Q: The target is a DUF4258 domain-containing protein from Rhodospirillaceae.

Target sequence: MARRNVPTPIFPAHTKRLHALVSAHDCGFKYTFHALEEMTKADILRNDVEYVLRRATVQKVEQNQFEETWNCVGSDMDERRLEIVVVAYEREIKIKIITAWVRRP

Starting nanobody, numbered sequentially along the chain: QVQLQESGGGLVQPGGSLRLSCIASGRTFSIEEIGWFRQVPGKERTFVSGINFRTSGTYYVNSVKGRFTISRDRAKNTVYLQMNSLKPEDTAVYYCAALVEGATGPYWGQGTQVTVSS

Folding the sequences together gives this model.
């Protein structure tokens, strides 16, 4: 019998890089005003974002005319499933939060 | 190195209007977004409105939608917050904030007082 089928994260290399980045002691979190607007609507706190990003999987990677974005999905401490769109600046040890929302089941 | 100077605050009656200005100087080419926050004594600054310089997208907290309008004058390096139908609960110190490429935290202005009272 082959090893059991375990779902592979869509972007496992990006997921590894995300966790390394957000676990750094001095990681800076930068919030766009779009993110603040959306977070207020969904009652998502900055602590929720940081908690989720430490455990999230990267499920989409997109390139637009300005920068590469990662869609990170995970659960907060209240077990809400959040989706958080970020830009990673690995050399600067910074992460920019573009938007966040509560995923529907 | 971005400096922000707010102006336009003052005393106004309920239902009145004010226009706040935020003049940016220094490395203004690096500004990604400019927004407005407000603070009541004893509480944290809260987001009010913002404009993204790349997309021209505008953002508002629900309590000000339809009453406040953020806009930009590129030639003057100025962002405006037009505040209409002002209410006593809009009373606060208003701060301009700039998100700058390469920086984690925003650059802040000094603040301008808005007081809405009959």
């Amino acid at each position: 019998m082959a090893r059991r089928n375990v779902p592979t994260p869509i972007f496992p290399a990006h997921t590894k890089r995300l966790h390394a980045l957000v676990s750094a002691h001095d990681c800076g979190f930068k919030y766009t005003f779009h993110a603040l607007e959306e977070m207020t609507k969904a009652d998502i706190l900055r602590n929720d974002v940081e908690y989720v990003l430490r455990r999230a999987t990267v499920q989409k990677v997109e390139q637009n005319q300005f920068e590469e974005t990662w869609n990170c999905v995970g659960s907060d401490m209240d077990e809400r499933r959040l989706e958080i769109v970020v830009v990673a600046y690995e050399r600067e040890i910074k992460i920019k939060i573009i938007t966040a929302w509560v995923r529907r089941p | 190195q971005v400096q922000l100077q707010e102006s336009g605050g003052g005393l106004v009656q309920p239902g009145g209007s004010l226009r706040l200005s935020c003049i940016a100087s220094g490395r203004t080419f690096s500004i990604e977004e400019i927004g407005w926050f407000r603070q009541v004594p004893g509480k944290e600054r809260t987001f009010v409105s913002g404009i993204n310089f790349r997309t021209s997208g505008t953002y508002y907290v629900n309590s000000v939608k339809g009453r406040f309008t953020i806009s930009r004058d590129r030639a003057k390096n100025t962002v405006y917050l037009q505040m209409n139908s002002l209410k006593p609960e809009d009373t606060a110190v208003y701060y301009c904030a700039a998100l700058v490429e390469g920086a984690t935290g925003p650059y802040w202005g000094q603040g301008t007082q808005v007081t809405v009272s009959s």

A: All structures and binding outcomes here are computed, and none has been checked by experiment.

Q: Tell me if G102D/T104V compromises predicted binding.

A: It doesn't; it strengthens it. Both changes are in the binder's CDR3. Gly102 makes a backbone hydrogen bond to the target's Lys94, whereas Asp102 has no lasting contact. Thr104 rests only against the target's Gly28, but Val104 also reaches Lys30 and Lys94. Replacing a hydroxyl with a methyl may suit the nonpolar stems of those lysines, though neither change is tested alone, so neither can take the credit. Both are carried forward.

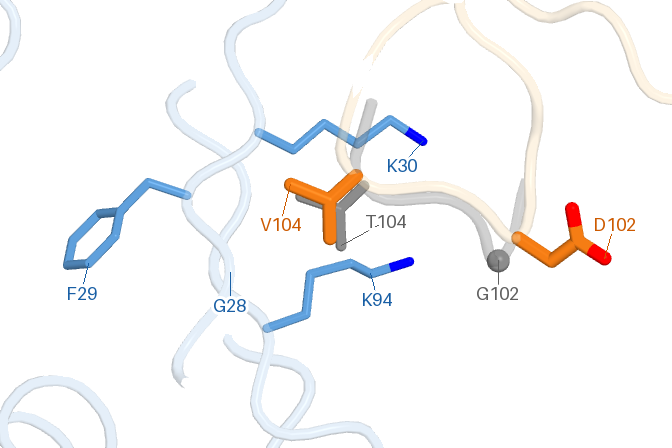
G102D/T104V beside the target's Gly28, Phe29, Lys30 and Lys94, with old side chains in gray, new ones in orange and target residues in blue. Dashes in these pictures mark polar contacts in a single prediction; some don't hold up in repeat predictions, and the text doesn't count them.

Q: If I34M were the only difference from the best design so far, would predicted binding remain the same?

A: No, it would decrease sharply. In CDR1, isoleucine and methionine alike only graze the target's Phe33. The losses lie elsewhere: the binder's Phe47 leaves the target's Leu36, and its Val61 leaves Thr40. This suggests that Ile34 supports the shape of the binding face in a way that flexible, unbranched methionine cannot.

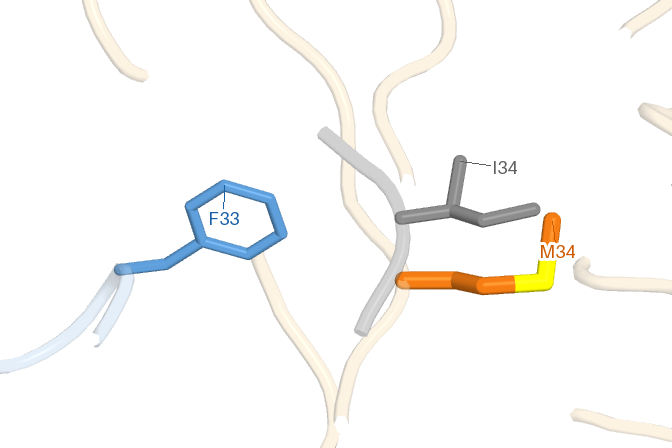
I34M near the target's Phe33.

Q: Is E33M/L99E predicted to bind more tightly than the best design so far?

A: No; modelled binding is much weaker. The binder's Glu33 in CDR1 and Leu99 in CDR3 both lie against the target's Thr32 and Phe33, and Glu33 also hydrogen bonds to the backbone of Phe33. The mutant has no reliable placement on the target. Methionine cannot replace that hydrogen bond, and glutamate at 99 would bring a charge against an aromatic ring. Either could be responsible.

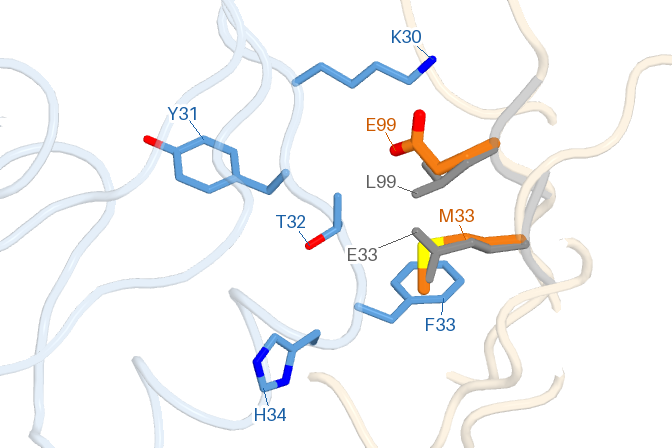
E33M/L99E overlaid on the earlier design's pose, with the target's Lys30, Tyr31, Thr32, Phe33 and His34.

Q: Predicted gain, loss or no change from G50D/L99R?

A: A large loss. The binder's Gly50 in CDR2 just brushes the target's Phe33, while Leu99 sits against Thr32 and Phe33. With both replaced, no dependable complex emerges. Aspartate adds bulk and charge where there was no side chain, and arginine is long and positive near the target's Lys30. Crowding around the ring is plausible, but the two effects cannot be separated.

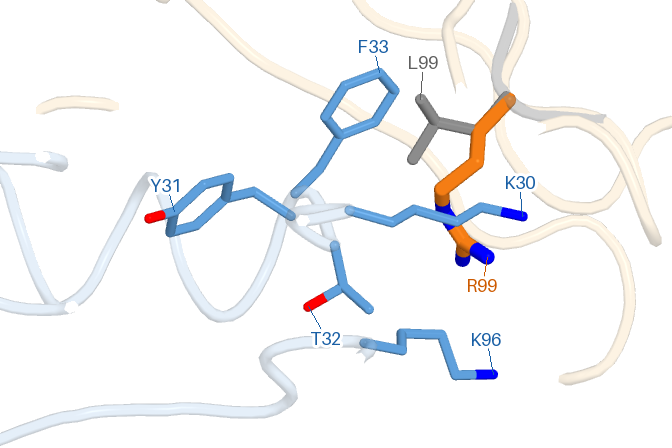
L99R overlaid on the earlier design's pose, with the target's Lys30, Tyr31, Thr32, Phe33 and Lys96.

Q: Describe the change in predicted affinity resulting from E32I.

A: Predicted affinity falls steeply. The binder's Glu32 in CDR1 forms a salt bridge with the target's Lys30. Isoleucine has no charge to offer the lysine, and the mutant's position on the target becomes uncertain. Since this is a single change, it suggests that the salt bridge is an important anchor.

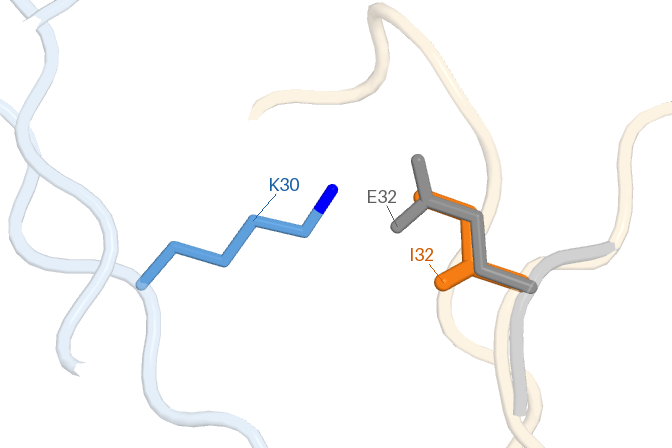
E32I overlaid on the earlier design's pose, with the target's Lys30.

Q: Should we expect Y59K to bind worse than the best design so far?

A: Yes, far worse in the prediction. The binder's Tyr59 in CDR2 lies across Phe33, His34 and Glu37 on the target's helix. Lysine might seem a good partner for Glu37, yet the mutant finds no convincing way to dock. The broad aromatic surface probably matters more here than a possible charge pair.

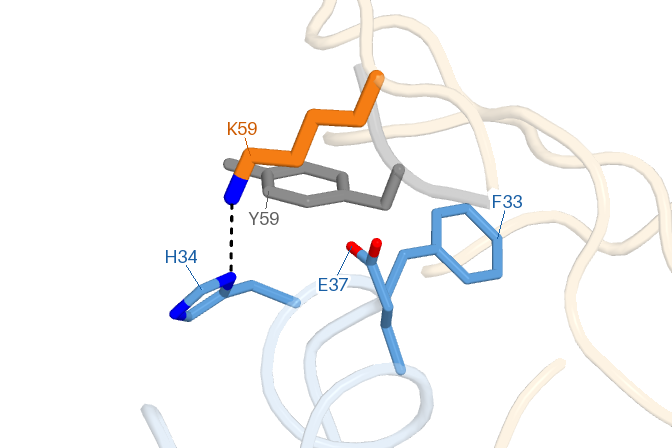
Y59K with the target's Phe33, His34 and Glu37.

Q: Tell me if I34Y compromises predicted binding.

A: Yes, severely. The binder's Ile34 has only a glancing contact with the target's Phe33, yet tyrosine there leaves no trustworthy bound structure. Lost direct contact hardly explains that. This position usually faces into a nanobody's core, so a large ring may distort CDR1 and its contacting residues, Glu32 and Glu33.

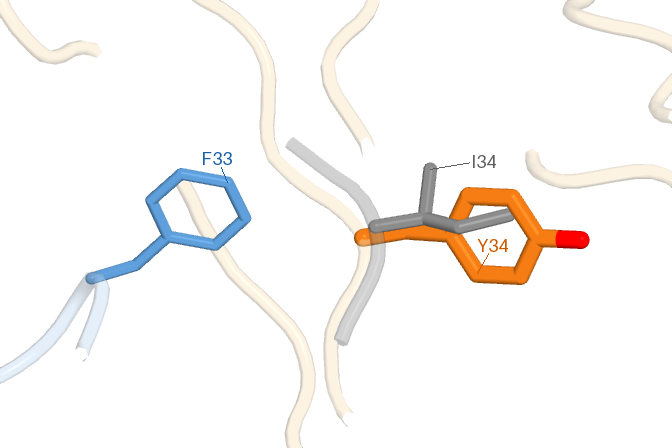
I34Y near the target's Phe33.

Q: With G35M/Y59S as the only difference from the best design so far, would predicted binding remain the same?

A: No, it would drop a long way. The binder's Gly35 in CDR1 sits at the fringe of the target's Phe33, and Tyr59 covers Phe33, His34 and Glu37. The mutant cannot be placed with confidence. Methionine may fill space that the target's ring needs, while serine removes most of the tyrosine's surface. Since replacing Tyr59 alone is already damaging, this says little about Gly35.

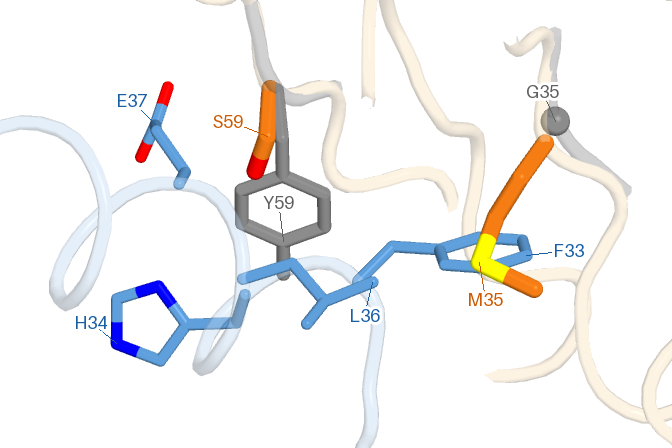
G35M/Y59S overlaid on the earlier design's pose, with the target's Phe33, His34, Leu36 and Glu37.

Q: Is L99N predicted to bind more tightly than the best design so far?

A: Yes, it is modelled to bind more tightly. The binder's Leu99 offers only packing, against the target's Thr32 and Phe33. Asn99 keeps Phe33, trades Thr32 for Lys30, and adds a hydrogen bond to the backbone of Tyr31. A compact, neutral amide seems to suit this spot because it can pair with the target's strand without crowding the ring. L99N joins G102D/T104V in the best design so far.

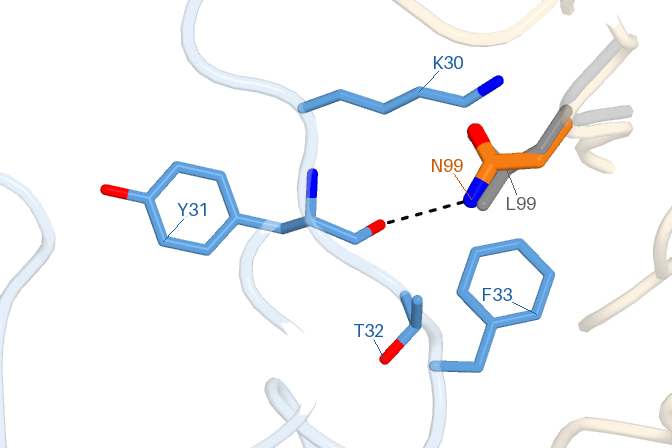
L99N with the target's Lys30, Tyr31, Thr32 and Phe33.

Q: With Asn99 now in place, predicted gain, loss or no change from I34M?

A: A large loss. Methionine again skims the target's Phe33 as isoleucine does, and the damage again appears at a distance. The binder's Tyr59 loses the target's Phe33, Val61 loses Thr40, and Asn99 loses Lys30. Seeing this in two backgrounds strengthens the inference that Ile34 holds other residues in position.

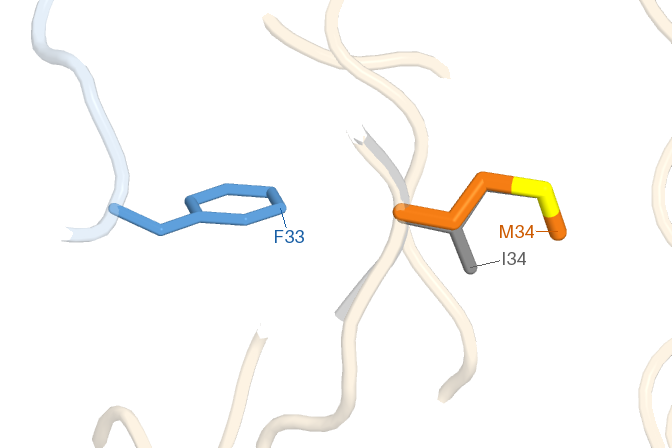
I34M in the Asn99 background, near the target's Phe33.

Q: Describe the change in predicted affinity resulting from N99W.

A: Predicted affinity falls heavily. The binder's Asn99 fits against the target's Lys30 and Phe33 and bonds to the Tyr31 backbone, whereas the tryptophan mutant has no credible docking arrangement. Leucine is accommodated without that hydrogen bond, so bulk is the likelier problem.

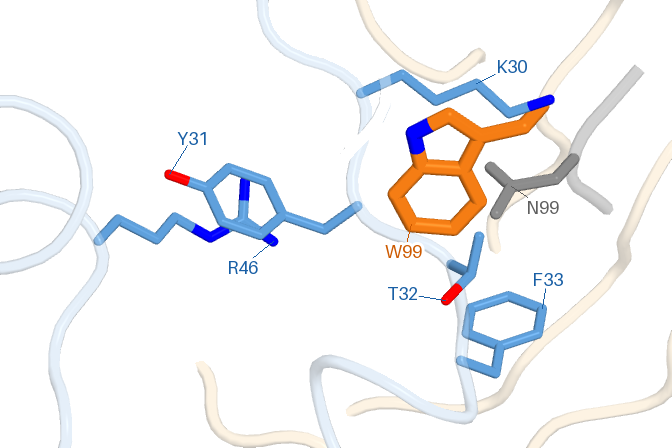
N99W with the target's Lys30, Tyr31, Thr32, Phe33 and Arg46.

Q: Should we expect P106L to bind worse than the best design so far?

A: No, the prediction is about the same. The binder's Pro106 in CDR3 has no persistent contact with the target. Leu106 reaches the target's Phe33, but the binder's Asn99 loses its own contact with that ring. One contact apparently substitutes for another, and the change is not kept.

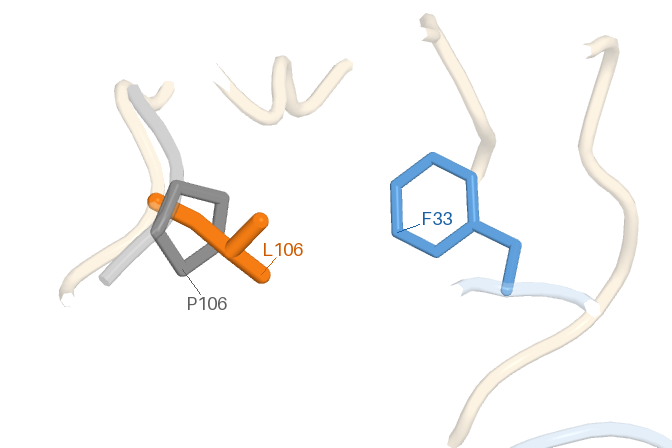
P106L with the target's Phe33.

Q: Tell me if A103E/P106L compromises predicted binding.

A: No, modelled binding is intact, at about the same level. In CDR3, Glu103 keeps the backbone hydrogen bond that Ala103 makes to the target's Lys30. Leu106 again meets the target's Phe33 as Asn99 loses it, and the binder's Asp102 picks up a backbone hydrogen bond to the target's Lys94. This rearrangement brings no clear benefit, so neither change is carried forward.

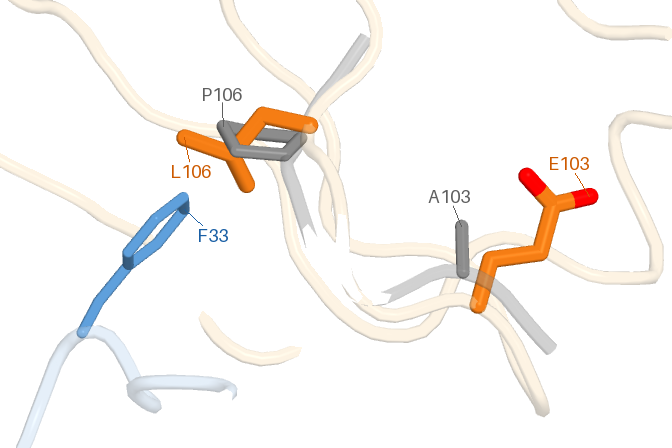
A103E/P106L with the target's Phe33.

Q: If T58L were the only difference from the best design so far, would predicted binding remain the same?

A: Yes, roughly the same. The binder's Thr58 in CDR2 makes no regular contact, and leucine only just reaches the target's Glu37. A hydrophobic side chain probably gains little from brushing a charged residue at the rim. Thr58 stays.

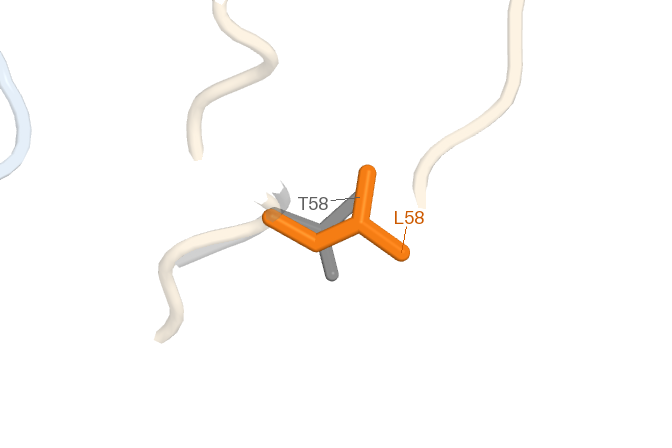
T58L, with no target residue near enough to be drawn.

Q: Is A103E alone predicted to bind more tightly than the best design so far?

A: No, computed binding is essentially unchanged. The binder's residue 103 hydrogen bonds to the target's Lys30 through its backbone, which alanine and glutamate do equally. The added negative charge forms no salt bridge, which may be why it earns nothing. Ala103 stays.

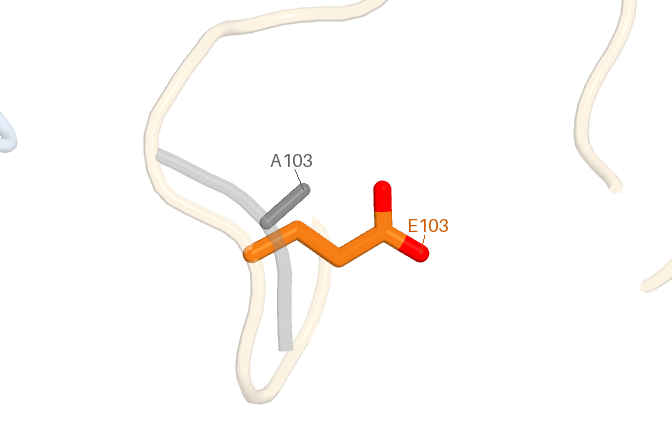
A103E, with no target residue near enough to be drawn.

Q: Predicted gain, loss or no change from E32D/Y59G?

A: A large loss. The binder's Glu32 pairs with the target's Lys30, and Tyr59 covers Phe33, His34 and Glu37; the mutant has no well-defined bound position. Aspartate keeps the charge but shortens the reach, while glycine removes the ring entirely. Losing Tyr59 could be enough by itself, so whether aspartate would serve at 32 remains open.

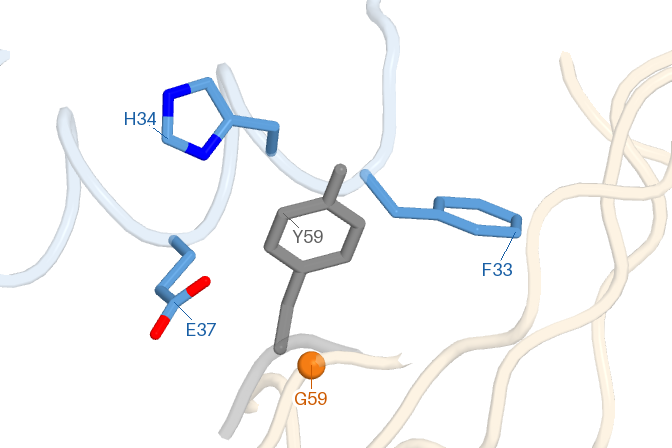
Y59G with the target's Phe33, His34 and Glu37.

Q: Which design comes out best overall?

A: The one carrying L99N/G102D/T104V. Its interface is modelled with confidence, and it is predicted to bind far better than the starting nanobody.

Final sequence: QVQLQESGGGLVQPGGSLRLSCIASGRTFSIEEIGWFRQVPGKERTFVSGINFRTSGTYYVNSVKGRFTISRDRAKNTVYLQMNSLKPEDTAVYYCAANVEDAVGPYWGQGTQVTVSS

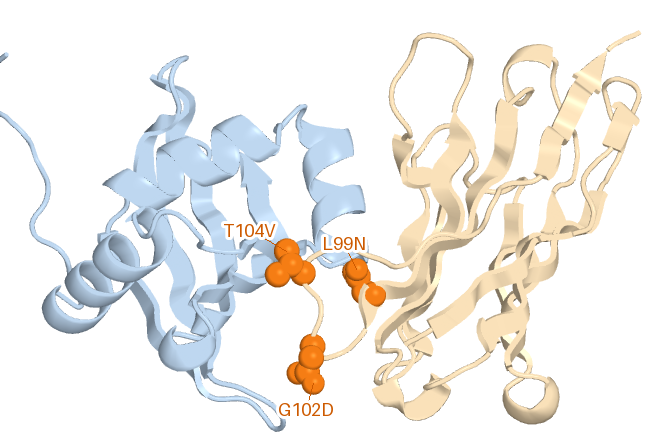
The whole final complex, with the target in pale blue, the binder in pale orange and the side chains that differ from the start as orange spheres.

Q: What does this target want from a binder?

A: The predictions favor a close fit around the target's Phe33 and its helix. The binder's Tyr59 supplies an aromatic face, and Glu33 packs there and hydrogen bonds to the target's backbone. The framework's Phe37 and Phe47 also cover the target's Phe33 and Leu36, Tyr60 bonds through its backbone to the target's Glu37, and Val61 meets Thr40, though these framework positions are untested.

Along the target's strand, the predictions favor glutamate at binder position 32 to pair with Lys30, and a compact, neutral asparagine at 99 to reach the Tyr31 backbone. The binder's Val100 and Ala103 add backbone hydrogen bonds to the target's Lys30. Val104, against the target's Gly28 and Lys94, is favored together with Asp102.

The predictions argue against replacing the binder's Ile34 or Tyr59, removing the charge at 32, or putting a bulky ring at 99. Charges at 99 and larger residues at 35 or 50 are suspect, but appear only alongside other changes. Positions 58, 103 and 106 tolerate the substitutions tried without a predicted gain, so an extra contact does not by itself make a better design.